# A helical minibinder on a TrkA C-terminal domain

The surface covered by the binder ran from a short helix near the target's N terminus, across several β-strands, to a neighboring loop. It was largely hydrophobic in the middle, with polar and charged groups around the rim. The target was a TrkA C-terminal domain-containing protein from Halobacteria, and the binder had 81 residues. All structures and binding outcomes here were predicted, and none was measured experimentally.

Target sequence: MLSLAAVNGRMLASIVLEEEILSPGTQLKLVRTTALGAVGTSLADADIRNRTGCTVVAAERDGKVVTNPEASFVVEADDELVVAGTDENISRFQRQFVS

Starting binder: SDEALFEVFTKKVSILKQLVDVALDIPDKADRNKNLDKLGSRMNKAYDEYMREVSEGVKEDRRKAAEMRKSVFEDIRKARQ

The binder's first helix lay along this surface, with V8, K11, K12 and I15 near target M11, I15 and T67. Further along, binder L19 met target L30, and binder V22 sat among target L28, T55 and A84. The second helix reached target E18, E19, T26 and L28. Each mutant was made from, and compared with, the best design up to that point, called the parent sequence.

## V22L

V22L was predicted to stabilize the complex substantially. Leucine kept the valine's contacts with target L28, T55 and A84 and also reached target R49, so its extra carbon probably filled the site more completely. Elsewhere, binder D21 gained a salt bridge to target R49, and binder N35 and K38 gained hydrogen bonds to the target's T26 backbone and Q27, respectively. This mutant became the parent sequence.

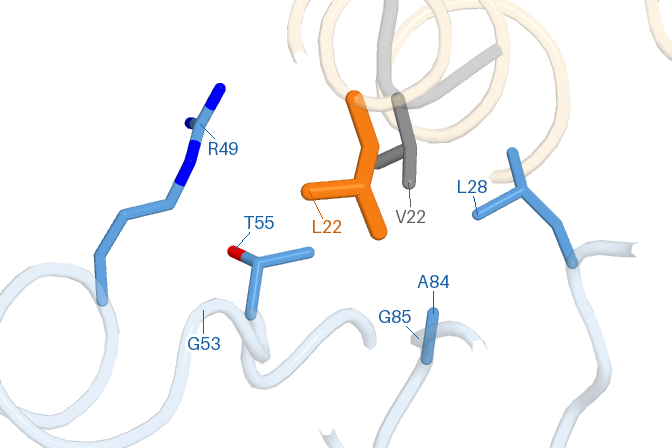
V22L beside target L28, R49, T55 and A84, with the old side chain in gray, the new one in orange and target residues in blue. The close-ups each come from a single predicted structure, whose polar contacts are dashed; only those that persist from model to model count as bonds in the text.

## L22T/K38S

With L22T/K38S, the modelled interaction got weaker. Threonine still touched target L28 and hydrogen-bonded to T55, but gave up the packing against R49 and A84. Serine at binder position 38 lost the lysine's bond to target Q27. Poorer filling at position 22 was a plausible cause, although the two replacements were not separated. Neither was kept.

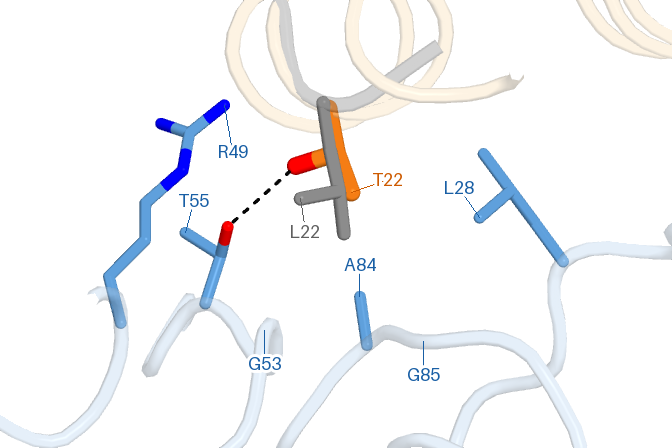
L22T with target L28, R49, T55 and A84.

## L22M/D31Q

The calculation disfavored L22M/D31Q. Methionine retained target L28, T55 and A84 but not R49, while glutamine lost the aspartate's hydrogen bond to target T26. The binder's D21 salt bridge and the bond from its Q18 to the target's V57 backbone also disappeared. Either replacement could have been responsible, and the parent sequence stayed.

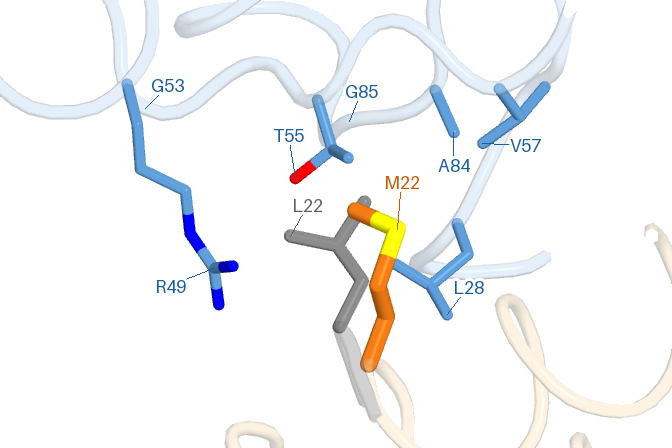
L22M among target L28, R49, T55 and A84.

## N35Q

The predicted effect of N35Q was negative. Asparagine had hydrogen-bonded to the backbone of target T26 and L28. Glutamine still bonded to T26 but only rested against L28, and binder D31 shifted from target T26 to Q27. The longer amide apparently matched the spacing of this loop's backbone less well, and it was dropped.

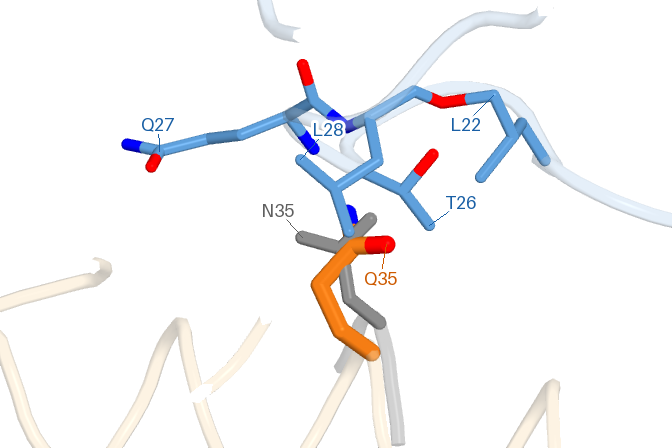
N35Q beside target T26, Q27 and L28.

## L19E

L19E was predicted to destabilize the complex severely. Leucine had lain against target L30, whereas the mutant could not be placed reliably on the target at all. The likely reason was the cost of stripping water from a carboxylate and burying it against a hydrocarbon side chain. Leucine stayed.

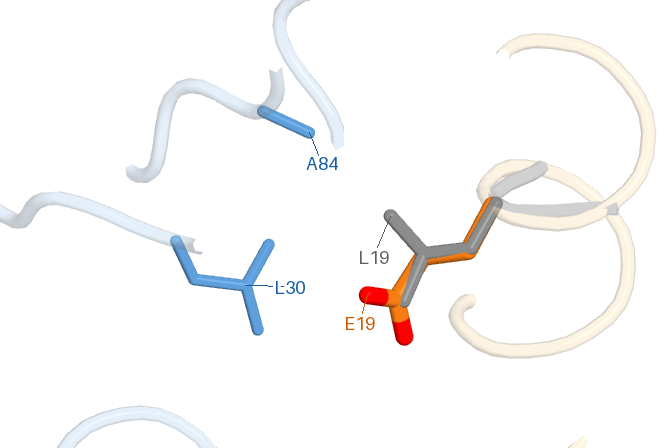
L19E laid onto the earlier design's pose, near target L30 and A84.

## I15T/K45L

I15T/K45L left the modelled interaction essentially unchanged. Isoleucine had packed against target V57 and T67, while threonine only grazed L12, L30 and V57. Leucine at binder position 45 lost the lysine's salt bridge to target E18 and found no lasting partner. Those contacts thus appeared dispensable, but the mutant offered no gain and was not adopted.

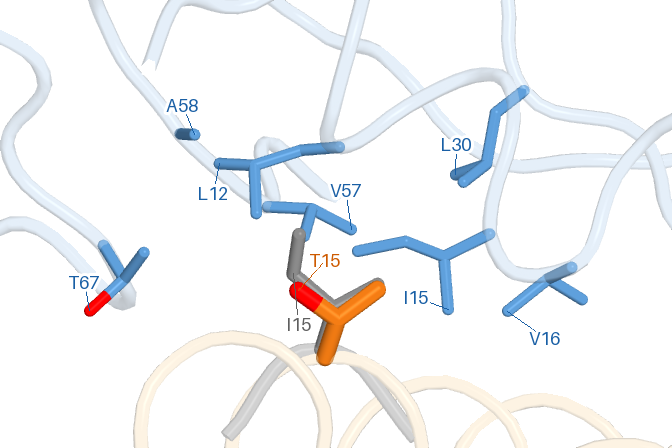
I15T near target L12, L30, V57 and T67.

## L22E

With L22E, the modelled interface deteriorated sharply. The leucine's packing against target L28, R49, T55 and A84 gave way to a complex with no dependable arrangement. Although target R49 offered a positive charge nearby, the site was probably too enclosed and nonpolar for glutamate. The replacement was discarded.

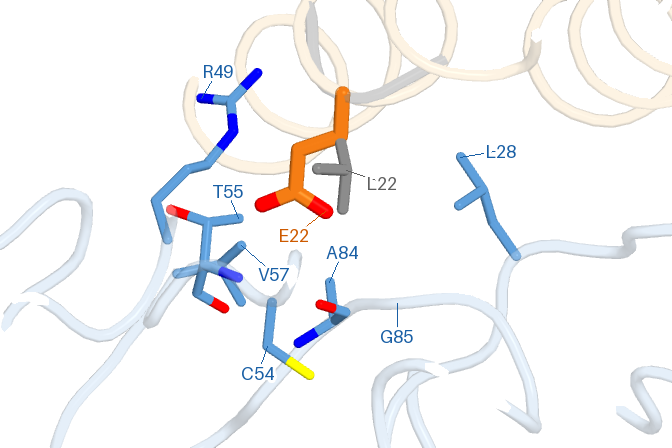
L22E laid onto the earlier design's pose, among target L28, R49, T55 and A84.

## K11V/Q18D

The predicted effect of K11V/Q18D was about neutral. Valine lost the lysine's hydrogen bonds to target N8 and the V65 backbone, but packed against L4, V7, I15 and T67. Aspartate still touched target V57 without the glutamine's bond to its backbone. Meanwhile, binder E7 gained bonds to the backbone of target A5 and A6. Gains and losses may have cancelled, and the parent sequence was retained.

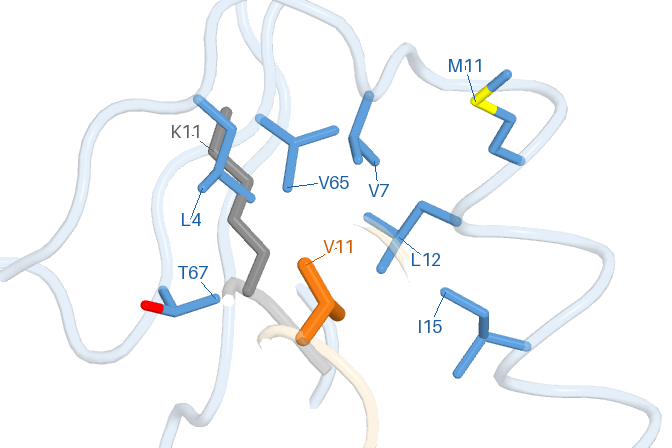
K11V with target L4, V7, I15, V65 and T67.

## L22F

L22F was strongly disfavored by the calculation. Leucine had fitted between target L28, R49, T55 and A84, but with phenylalanine the binder's position became uncertain. Since both side chains are hydrophobic, the likely problem was shape, with a rigid ring too bulky for the space. Leucine was kept.

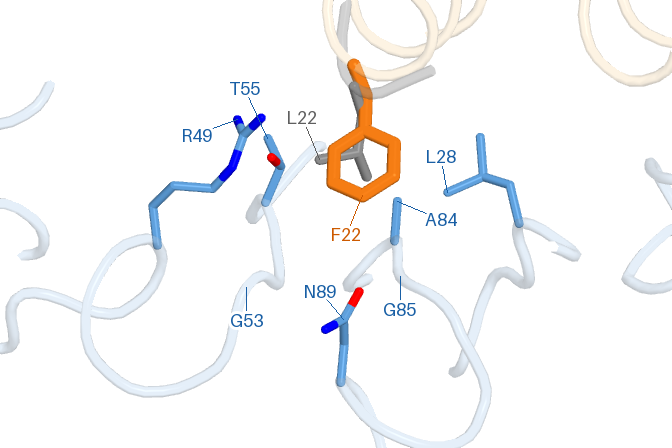
L22F beside target L28, R49, T55 and A84.

## V8T/D31S

V8T/D31S made no appreciable difference to the modelled interface. Threonine gave up the valine's packing against target V7 and M11 and merely brushed L12. Serine preserved the hydrogen bond to target T26, suggesting that a short polar group could serve there without a charge. Neither replacement was carried forward.

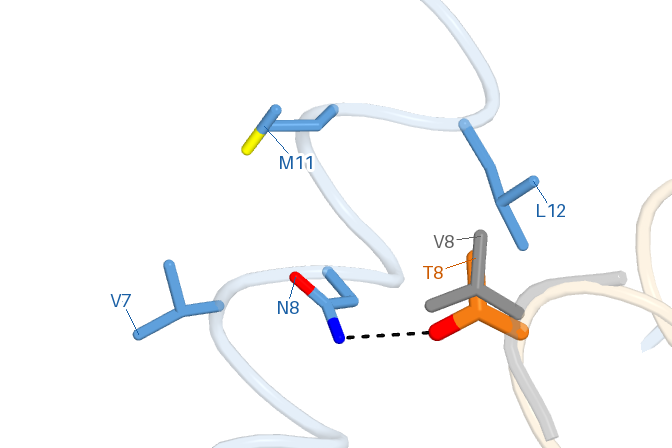
V8T near target V7, M11 and L12.

## D21Y/N35Y

D21Y/N35Y was predicted to destabilize the complex. Tyrosine at binder position 21 lost the salt bridge to target R49 and made no stable contact in exchange. The other tyrosine bonded to target E19 and leaned on T26 and L28, without the asparagine's backbone bonds. Binder L22 also lost target L28. The result was consistent with a preference for asparagine at position 35, though the blame could not be divided. The pair was dropped.

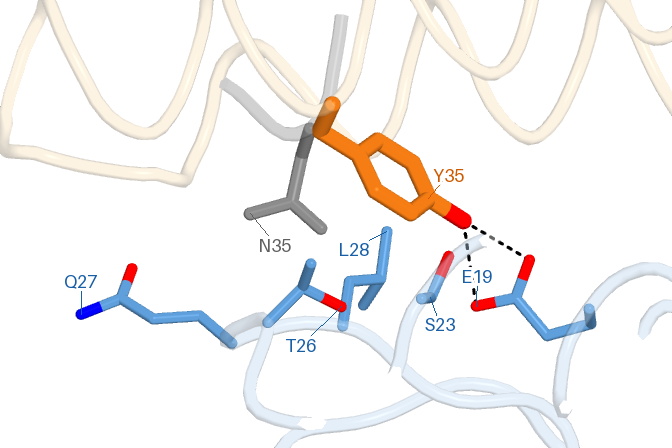
N35Y with target E19, T26, Q27 and L28.

## K12W/L22Q

The modelled interaction got weaker with K12W/L22Q. Tryptophan touched target M11 and I15, just as lysine had. Glutamine hydrogen-bonded to target R49, T55 and the G53 backbone, but lost the packing against A84, and binder D21 lost its salt bridge. New hydrogen bonds at position 22 may have been poor compensation for hydrophobic fit, although tryptophan could also have contributed. The parent sequence stayed.

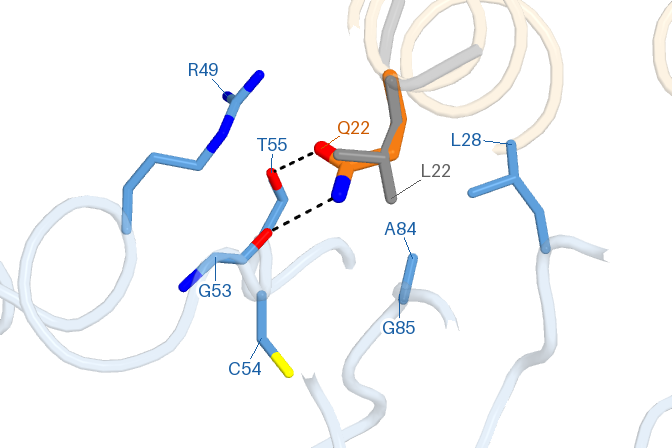
L22Q among target L28, R49, G53, T55 and A84.

## Q18R/I26V

The modelled interface deteriorated with Q18R/I26V. Arginine lost the glutamine's bond to the target's V57 backbone and brought a positive charge close to target R49. Valine no longer packed against target L28 as isoleucine had. Binder D21 also lost its salt bridge, and binder L22 lost target L28 and A84. Repulsion and looser packing were both plausible causes, and neither replacement was kept.

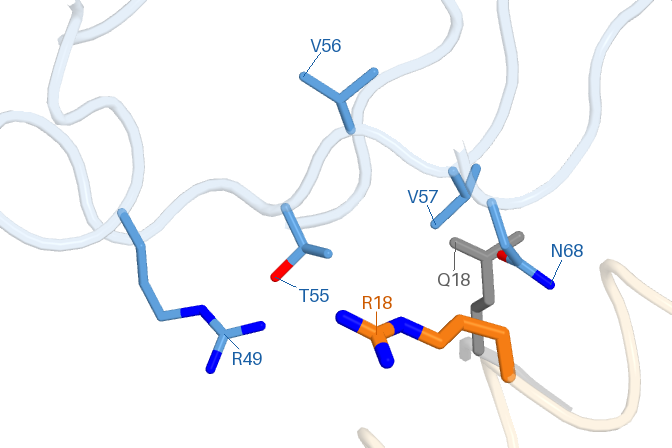
Q18R near target R49, V57 and N68.

## K11G/L19R

K11G/L19R had a large negative predicted effect. No reliable complex emerged to replace the one in which binder K11 met target M11, V65 and T67 and binder L19 met target L30. Arginine would put a charge where glutamate had already fared badly, while glycine removes a side chain and tends to loosen a helix. Either might have sufficed, and both were discarded.

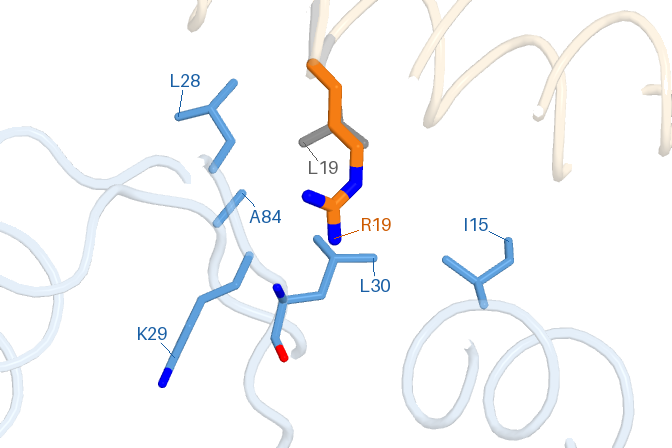
L19R laid onto the earlier design's pose, near target I15, L28, L30 and A84.

## Q18N/D25E

The calculation strongly disfavored Q18N/D25E. Binder Q18 had bonded to the target's V57 backbone and D25 had paired with target R49, but the mutant had no well-defined placement. The contacts did not explain so large a loss from such conservative replacements, especially as an equally short aspartate at position 18 had been tolerated alongside K11V. The parent sequence was retained.

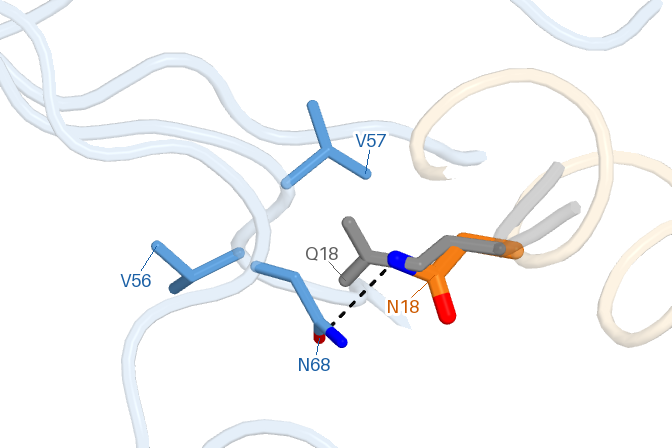
Q18N beside target V56, V57 and N68.

## E7W/S14Y

For E7W/S14Y, the predicted effect was negative. Tryptophan exchanged the glutamate's contact with target L4 for V7, N8 and M11, while tyrosine, like serine before it, hardly touched the target. Binder K11 and Q18 lost their bonds to the backbone of target V65 and V57, respectively. The added bulk may have shifted the first helix, and the pair was not adopted.

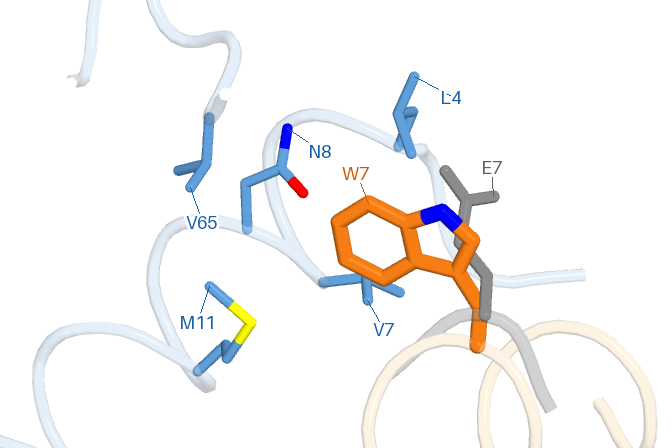
E7W with target L4, V7, N8 and M11.

## A4E/K38S

With A4E/K38S, the modelled interaction got much stronger. Alanine had only skimmed target V7, and glutamate made no persistent contact. Serine traded the lysine's bond to target Q27 for packing against target L22, and binder R42 gained a bond to the target's I15 backbone. These modest changes did not account for the size of the gain. K38S had earlier accompanied L22T in a disfavored mutant, but it was never tested alone, so neither replacement could take the credit. Both entered the parent sequence.

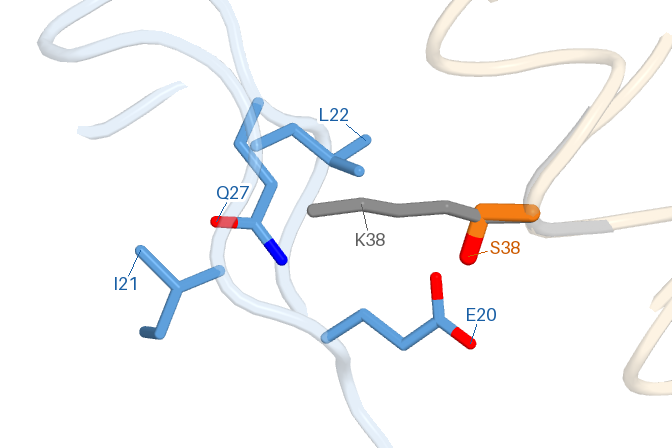
K38S near target E20, L22 and Q27.

## K11L/K34R

K11L/K34R was favored by the calculation. Leucine gave up the lysine's bond to the target's V65 backbone but packed against L4, L12, I15, V65 and T67, a mostly nonpolar set of neighbors. Arginine hydrogen-bonded to the backbone of target P24, where lysine had made only glancing contacts with the loop. Binder E7 gained a bond to the target's A5 backbone, while binder R42 lost its recent one. Either replacement could have helped, and both were kept.

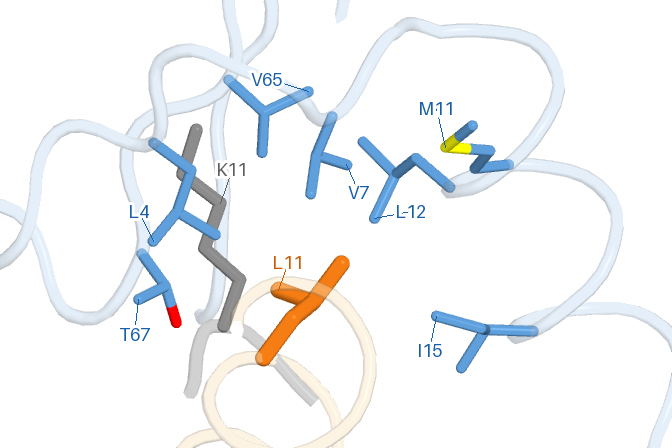
K11L among target L4, L12, I15, V65 and T67.

## The final design

The best design overall carried A4E/K11L/V22L/K34R/K38S. Its interface was modelled with confidence, and the calculation favored it strongly over the starting binder.

Final binder: SDEELFEVFTLKVSILKQLVDLALDIPDKADRNRNLDSLGSRMNKAYDEYMREVSEGVKEDRRKAAEMRKSVFEDIRKARQ

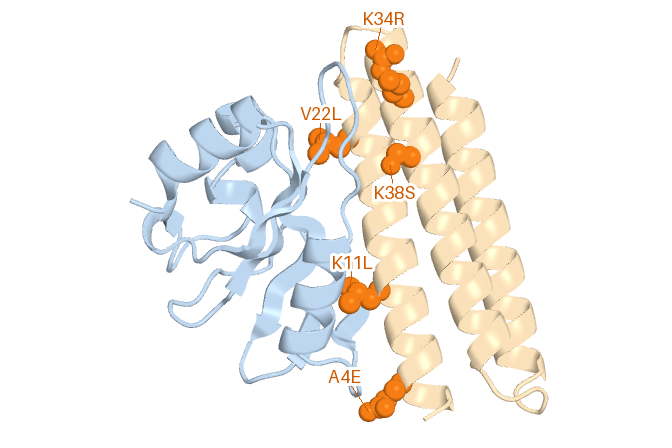
The whole final complex, with the target in pale blue, the binder in pale orange and the side chains that differ from the start as orange spheres.

## What this target wants from a binder

The predictions favored a first helix with closely fitting aliphatic side chains. The clearest case was leucine at binder position 22, against target L28, R49 and A84. It outperformed valine, glutamate and phenylalanine in single replacements, and paired mutants carrying threonine, methionine or glutamine were also disfavored. Leucine at position 19, over target L28 and L30, appeared similarly important, since both mutants with a charge there lost a reliable fit. Leucine at position 11 suited the patch around target L4, L12 and I15, although its benefit was seen only together with K34R.

Around this core, the favored designs kept acidic D21 and D25 beside target R49, and Q18 at the target's V57 backbone. On the second helix, they used asparagine at position 35 to bond to the backbone of target T26 and L28, with a short polar residue at position 31. E4, R34 and S38 belonged to favored pairs, but their individual contributions remained unresolved. Binder positions 8, 15 and 45 seemed more forgiving.

The predictions argued most firmly against charge at binder positions 19 and 22, an aromatic ring at 22 and a longer side chain at 35. Less certainly, they disfavored a positive charge near target R49 and large aromatics at binder positions 7 and 14.